# Substitutions in a minibinder against a UPF0033 domain-containing protein

The target is a UPF0033 domain-containing protein from Sulfolobaceae.

Target sequence: MIIDSDDVCPVVLVQTLRAFRDAKEGEEIVVKTKWEAAVQELKKWCDETGNTYIGWEKEGNKYVIKMKKGK

Starting binder: SPEEERRRKLGATIRMLTRVIHRHFGISRRRIREMVRMGMRLLRRGLSEREIARRLRRRYPEHSEAAIYILLYLVEAIALANQ

Folding the sequences together gives this model.
């Protein structure tokens, strides 16, 4: 599942929450966003929810955030 | 237990959405609680998400439509956590 979004950070986070709701255990979820704040919030959220935060890298002007749906 | 895990996950979502509404839209935590209370009241009356949004926009015209949109996800998370 890839979410490549140009929306403001709060909208990107909600898009991500919806993707996790629909995802199966072990499914990889990738978020591409220009907002560094999304990197920080999604790491914290994954840690607190038991989802896997794989990491991030920069591709052009966007952060590519890789996560995996937990149990 | 599955219920404890569900509540923990909802709690994380509630905390994240509250922070993001406060930091991105500049809405005080007190105001966020006020708006949530109104959203919860309307939800208990059986109003649809669309109608709740419309009433919140009318009551708080100073806040953007995007802020109201995200606030509704916060209301939903809180409602689910209370079940």
């Amino acid at each position: 599942m890839i979410i490549d979004s140009d929306d403001v950070c709060p909208v990107v986070l909600v898009q991500t929450l919806r993707a996790f709701r629909d995802a199966k255990e072990g499914e990889e979820i990738v978020v591409k966003t220009k907002w560094e704040a999304a990197v920080q919030e999604l790491k914290k959220w994954c840690d607190e929810t038991g989802n896997t935060y794989i990491g991030w890298e920069k591709e052009g002007n966007k952060y590519v955030i890789k996560m995996k749906k937990g149990k | 237990s599955p219920e404890e895990e569900r509540r923990r996950k909802l709690g994380a979502t509630i905390r994240m959405l509250t922070r993001v509404i406060h930091r991105h839209f500049g809405i005080s935590r007190r105001r966020i609680r006020e708006m949530v209370r109104m959203g919860m009241r309307l939800l208990r009356r059986g109003l649809s998400e669309r109608e709740i949004a419309r009433r919140l926009r009318r009551r708080y015209p100073e806040h953007s439509e995007a802020a109201i949109y995200i606030l509704l996800y916060l209301v939903e998370a809180i409602a689910l956590a209370n079940q």

All structures and binding outcomes here are computed predictions, not measurements.

## Round 1: K9→H/T13→V

In binder helix 1, K9 touches target T49 and hydrogen-bonds to the backbone of target K71, while T13 touches target L17 and hydrogen-bonds to target W45. The double substitution's predicted affinity is diminished versus the starting design, which remains the baseline.

H9 now rests against target W45 and V13 still meets target L17, but both hydrogen bonds disappear. Valine resembles threonine without the hydroxyl, so lost polar bonding is a plausible cause, though neither substitution is tested alone.

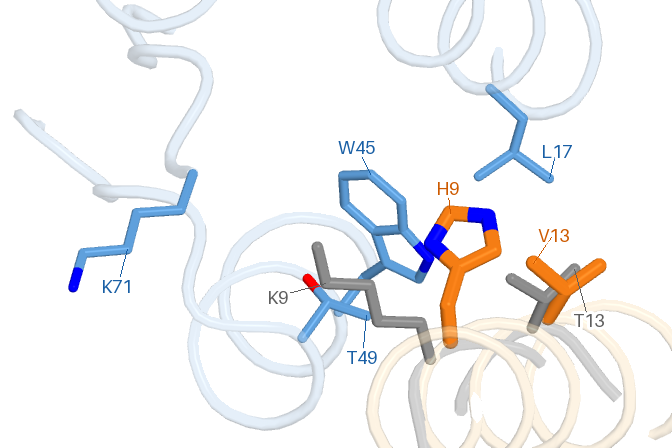
K9→H/T13→V with target L17, W45, T49 and K71, showing old side chains in gray, new ones in orange and target residues in blue. These views use one predicted model apiece and draw its polar contacts as dashes; the text counts only contacts that most of the models share.

## Round 2: R15→K/I70→L

Binder R15, in helix 1, forms a salt bridge with target E48; I70, in helix 4, covers target P10, V11 and V14. Predicted affinity after these substitutions is greatly reduced.

K15 keeps the bridge, while L70 loses target V11. Leucine may fit this nonpolar patch less well than a β-branched residue, or lysine may replace arginine poorly.

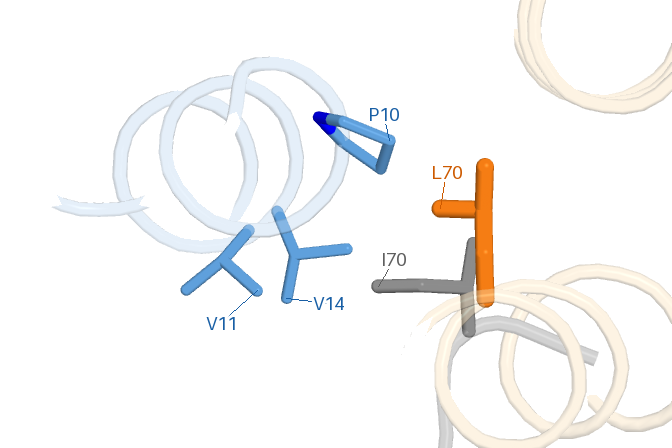
I70→L with target P10, V11 and V14.

## Round 3: Y60→F/I78→T

Neither Y60, in a binder loop, nor I78, in helix 4, touches the target consistently. The pair seems to enhance predicted affinity and joins the baseline.

F60 drops a hydroxyl and T78 introduces one, but neither forms a lasting target contact, so the contacts do not explain the gain.

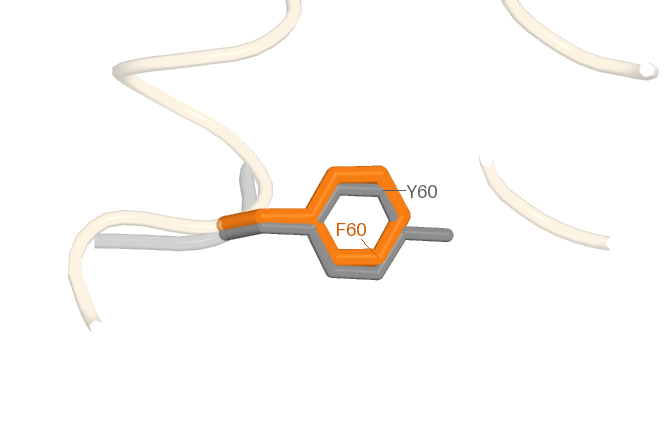
Y60→F, with no target residue close enough to draw.

## Round 4: R8→N/R15→Y

Both helix 1 arginines engage target E48, R8 through a hydrogen bond to its backbone and R15 through a salt bridge. Modelled affinity is sharply diminished versus the baseline.

Neither replacement holds on to the target, and binder A12 also loses target E48. Removing long, positive side chains around this acidic residue probably accounts for the drop, although their separate shares are unknown.

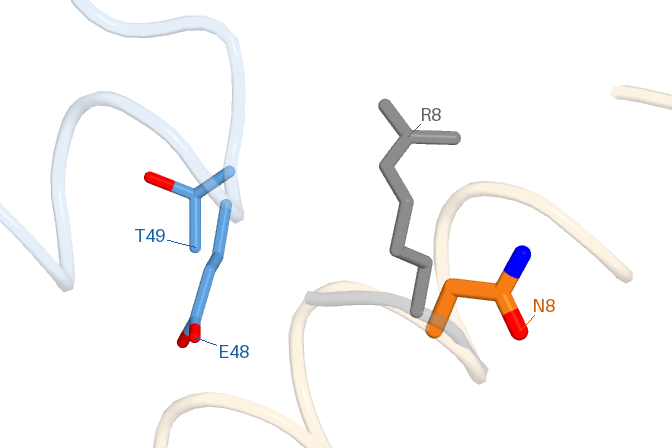
R8→N with target E48 and T49.

## Round 5: V20→H

Binder V20, in helix 1, nestles against target P10, L13 and E41. Computed affinity after the substitution is much reduced.

H20 reaches the same residues, but binder R15 loses its bridge to target E48 and binder R19 no longer leans on target K44. The larger, more polar ring probably fits poorly and disturbs contacts along the helix.

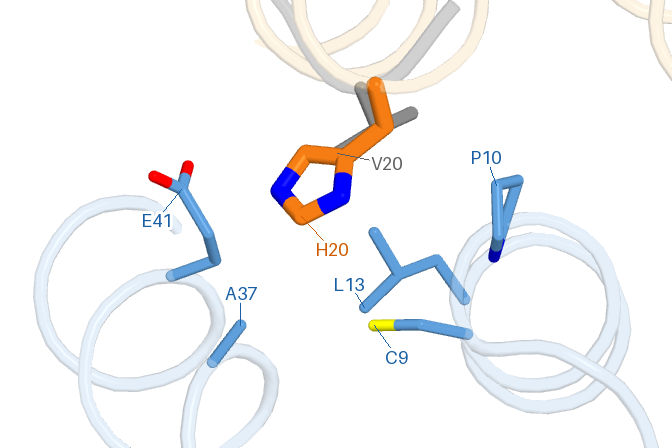
V20→H with target C9, P10, L13, A37 and E41.

## Round 6: T13→Y

Binder T13 lies against target L17 and hydrogen-bonds to target W45. Tyrosine here seems to diminish predicted affinity severely.

Y13 keeps the leucine contact but loses the hydrogen bond, and binder K9, M16 and L17 also give up contacts. Together with round 1, this suggests the site favors a hydroxyl held near the backbone; tyrosine's sits much farther out.

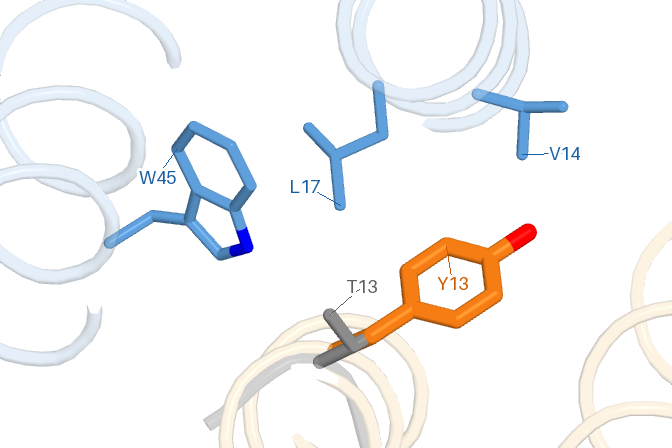
T13→Y with target V14, L17 and W45.

## Round 7: A12→N

Binder A12 sets its methyl group against target E48 from helix 1. With asparagine, expected affinity falls far below the baseline.

No reliable bound arrangement emerges, so the new contacts are unknown. The position may have room for only a very small side chain.

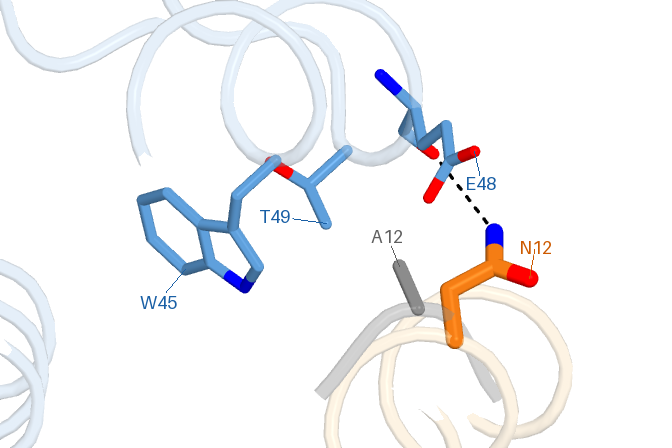
A12→N with target W45, E48 and T49.

## Round 8: R19→Y

Binder R19, in helix 1, forms a salt bridge with target E41 and lies along target K44 despite their like charges. Predicted affinity after the substitution is greatly reduced.

Y19 touches target E41 but cannot pair with its charge, and binder V20 loses contact with that glutamate. The bridge appears to outweigh any repulsion from the lysine.

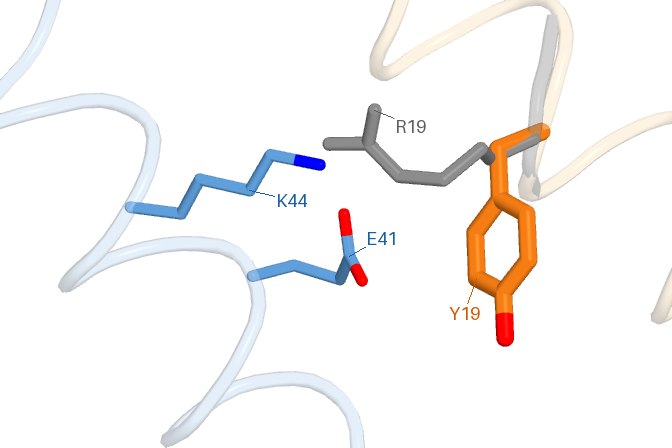
R19→Y with target E41 and K44.

## Round 9: R19→L

Leucine replaces the same binder arginine, which bridges to target E41 beside K44. It seems to diminish modelled affinity steeply.

L19 only grazes target E41, and binder V20 again loses that contact. A nonpolar side chain, even one well suited to helices, apparently cannot stand in for the charge pair.

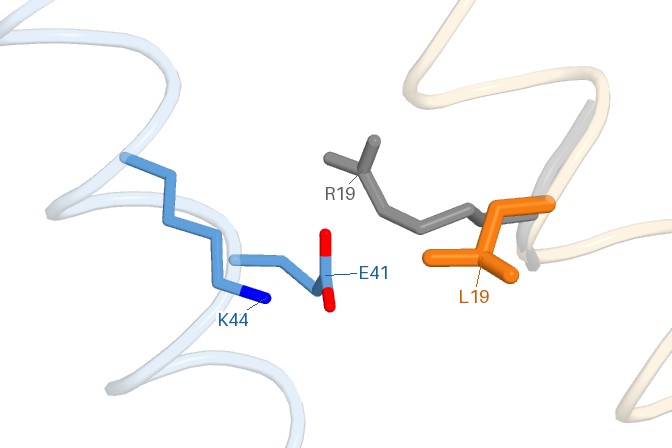
R19→L with target E41 and K44.

## Round 10: M16→H/Y69→V

Binder M16, in helix 1, sits among target L13, L17, E41 and W45; Y69, in helix 4, hydrogen-bonds to target R18. The pair's computed affinity is heavily diminished versus the baseline.

The binder's placement is too uncertain to assign contacts. Histidine may suit the largely hydrophobic site less well than flexible methionine, and valine cannot supply tyrosine's hydrogen bond. Either or both could be responsible.

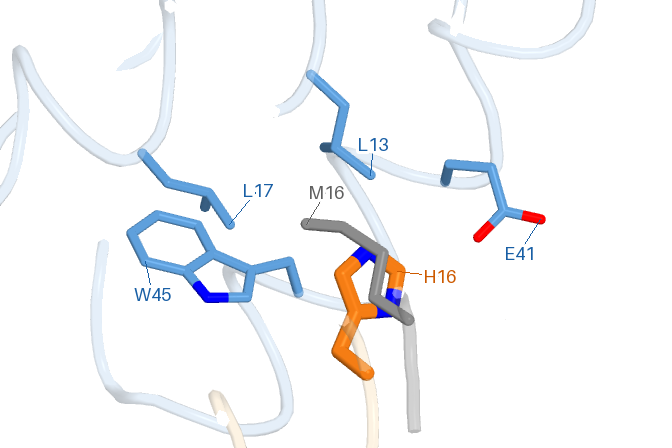
M16→H with target L13, L17, E41 and W45.

## Round 11: L71→I

Binder L71, in helix 4, has no persistent contact with the target. Predicted affinity after the substitution is improved, and this design becomes the baseline.

I71 also stays out of the interface, but binder Y69 now reaches target V11 and binder Y73 reaches target L17. The altered branching may help indirectly by adjusting how helix 4 sits.

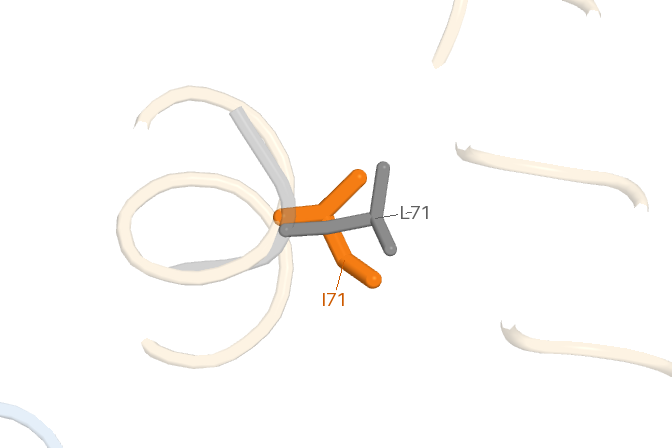
L71→I, with no target residue near enough to appear.

## Round 12: Y73→A

Binder Y73, in helix 4, spans target V14, L17 and R18. Alanine seems to diminish predicted affinity.

A73 keeps only target V14. Target R18 gains a salt bridge with binder E49 and a contact with binder Y69, but these apparently do not make up for the surface the ring covered.

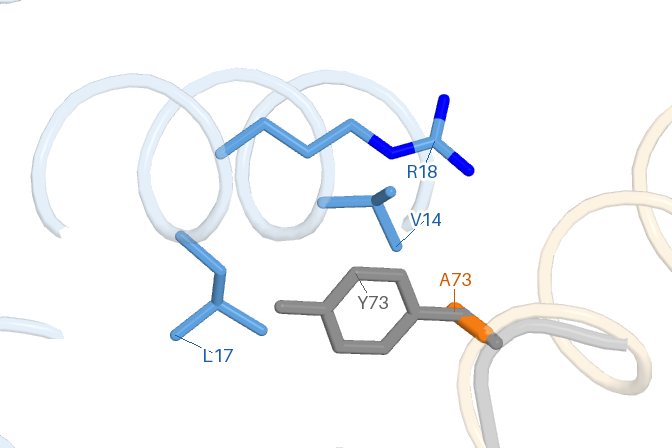
Y73→A with target V14, L17 and R18.

## Round 13: R19→P

In this baseline, binder R19 still pairs with target E41 and touches target K44. With proline, modelled affinity is greatly diminished.

P19 makes no lasting target contact, and binder V20 and R23 both lose target E41, while binder E76 gains a bridge to target R18. Losing the charge at position 19 is again a likely cause, perhaps compounded by proline distorting the helix.

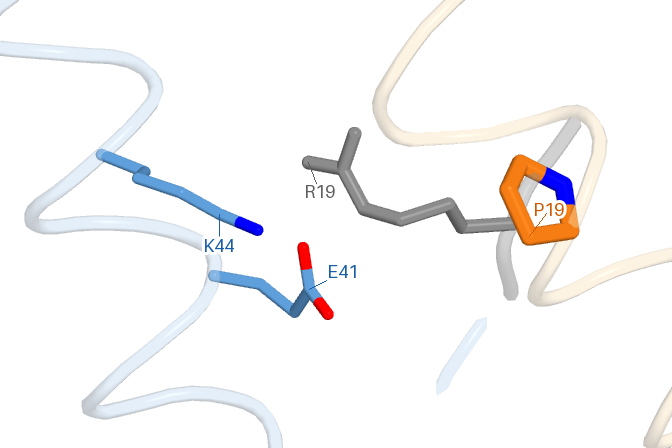
R19→P with target E41 and K44.

## Round 14: I70→V

Binder I70 covers the nonpolar patch of target P10, V11 and V14. Computed affinity after the substitution is improved, and V70 is carried into the baseline.

Valine keeps those contacts, and binder F25 gains target V8. A smaller side chain that retains β-branching, which leucine lacks, may let the surfaces settle closer.

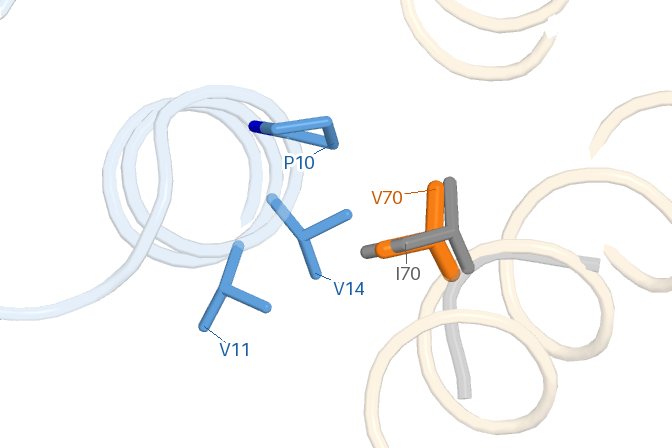
I70→V with target P10, V11 and V14.

## Round 15: H24→Y

Binder H24, late in helix 1, touches target P10. Tyrosine seems to leave predicted affinity essentially intact, and the baseline keeps histidine.

Y24 spreads across target V8, C9, P10, W35 and A37, while binder R23 loses its bridge to target E41. The gain and loss may cancel.

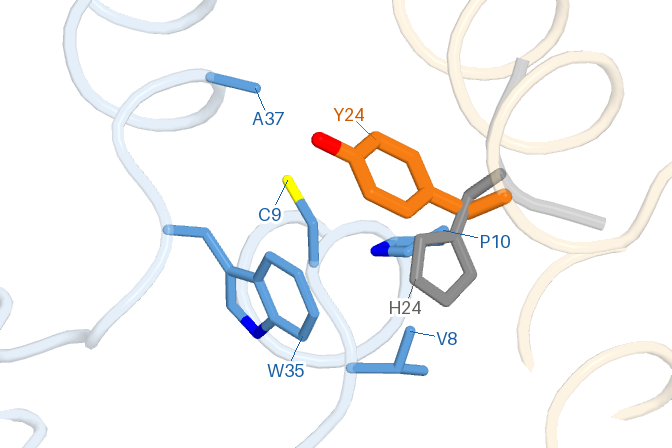
H24→Y with target V8, C9, P10, W35 and A37.

## Round 16: E5→H/Y73→L

Binder E5, early in helix 1, just brushes target K71; Y73 lies across target V14, L17 and R18. The pair's expected affinity is diminished versus the baseline.

H5 skims target T49 and K71. L73 keeps target V14 and L17 but loses R18, and binder T13 loses target L17. As in round 12, removing the ring from the arginine may be the cost, though H5 could contribute.

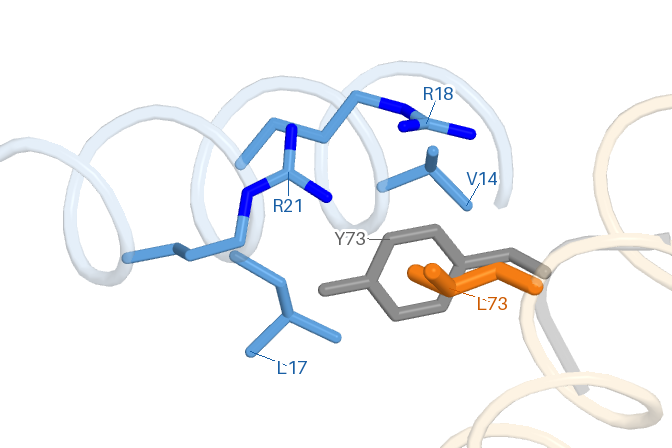
Y73→L with target V14, L17, R18 and R21.

## Final design: Y60→F/I70→V/L71→I/I78→T

The best design combines rounds 3, 11 and 14. It is predicted to bind far better than the start, with a confidently modelled interface.

Final binder: SPEEERRRKLGATIRMLTRVIHRHFGISRRRIREMVRMGMRLLRRGLSEREIARRLRRRFPEHSEAAIYVILYLVEATALANQ

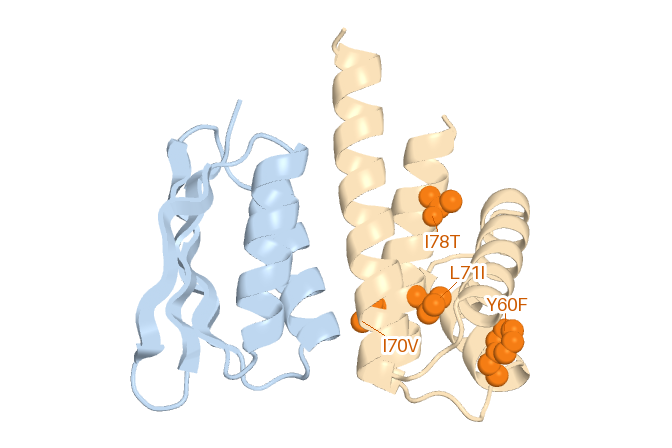
The final complex, with the target pale blue, the binder pale orange and side chains that differ from the start as orange spheres.

## What this target wants from a binder

On binder helix 1, the predictions favor positive charge facing the target's glutamates: R19 at target E41 and, on evidence from paired substitutions, R8 and R15 at target E48. Between them they favor compact residues: A12, V20, and T13 with its hydroxyl at target W45. Binder M16 occupies the hydrophobic site at target L13, L17 and W45, though it is never varied alone.

On helix 4, they favor a small β-branched residue at 70 against target P10, V11 and V14, with tyrosine at 73, and possibly 69, beside target R18. Binder position 24 tolerates a larger ring, and conservative changes just outside the interface, as at 71, can help.

The predictions argue against added bulk at binder positions 12, 13 and 20, uncharged residues at 19, and removing the ring at 73.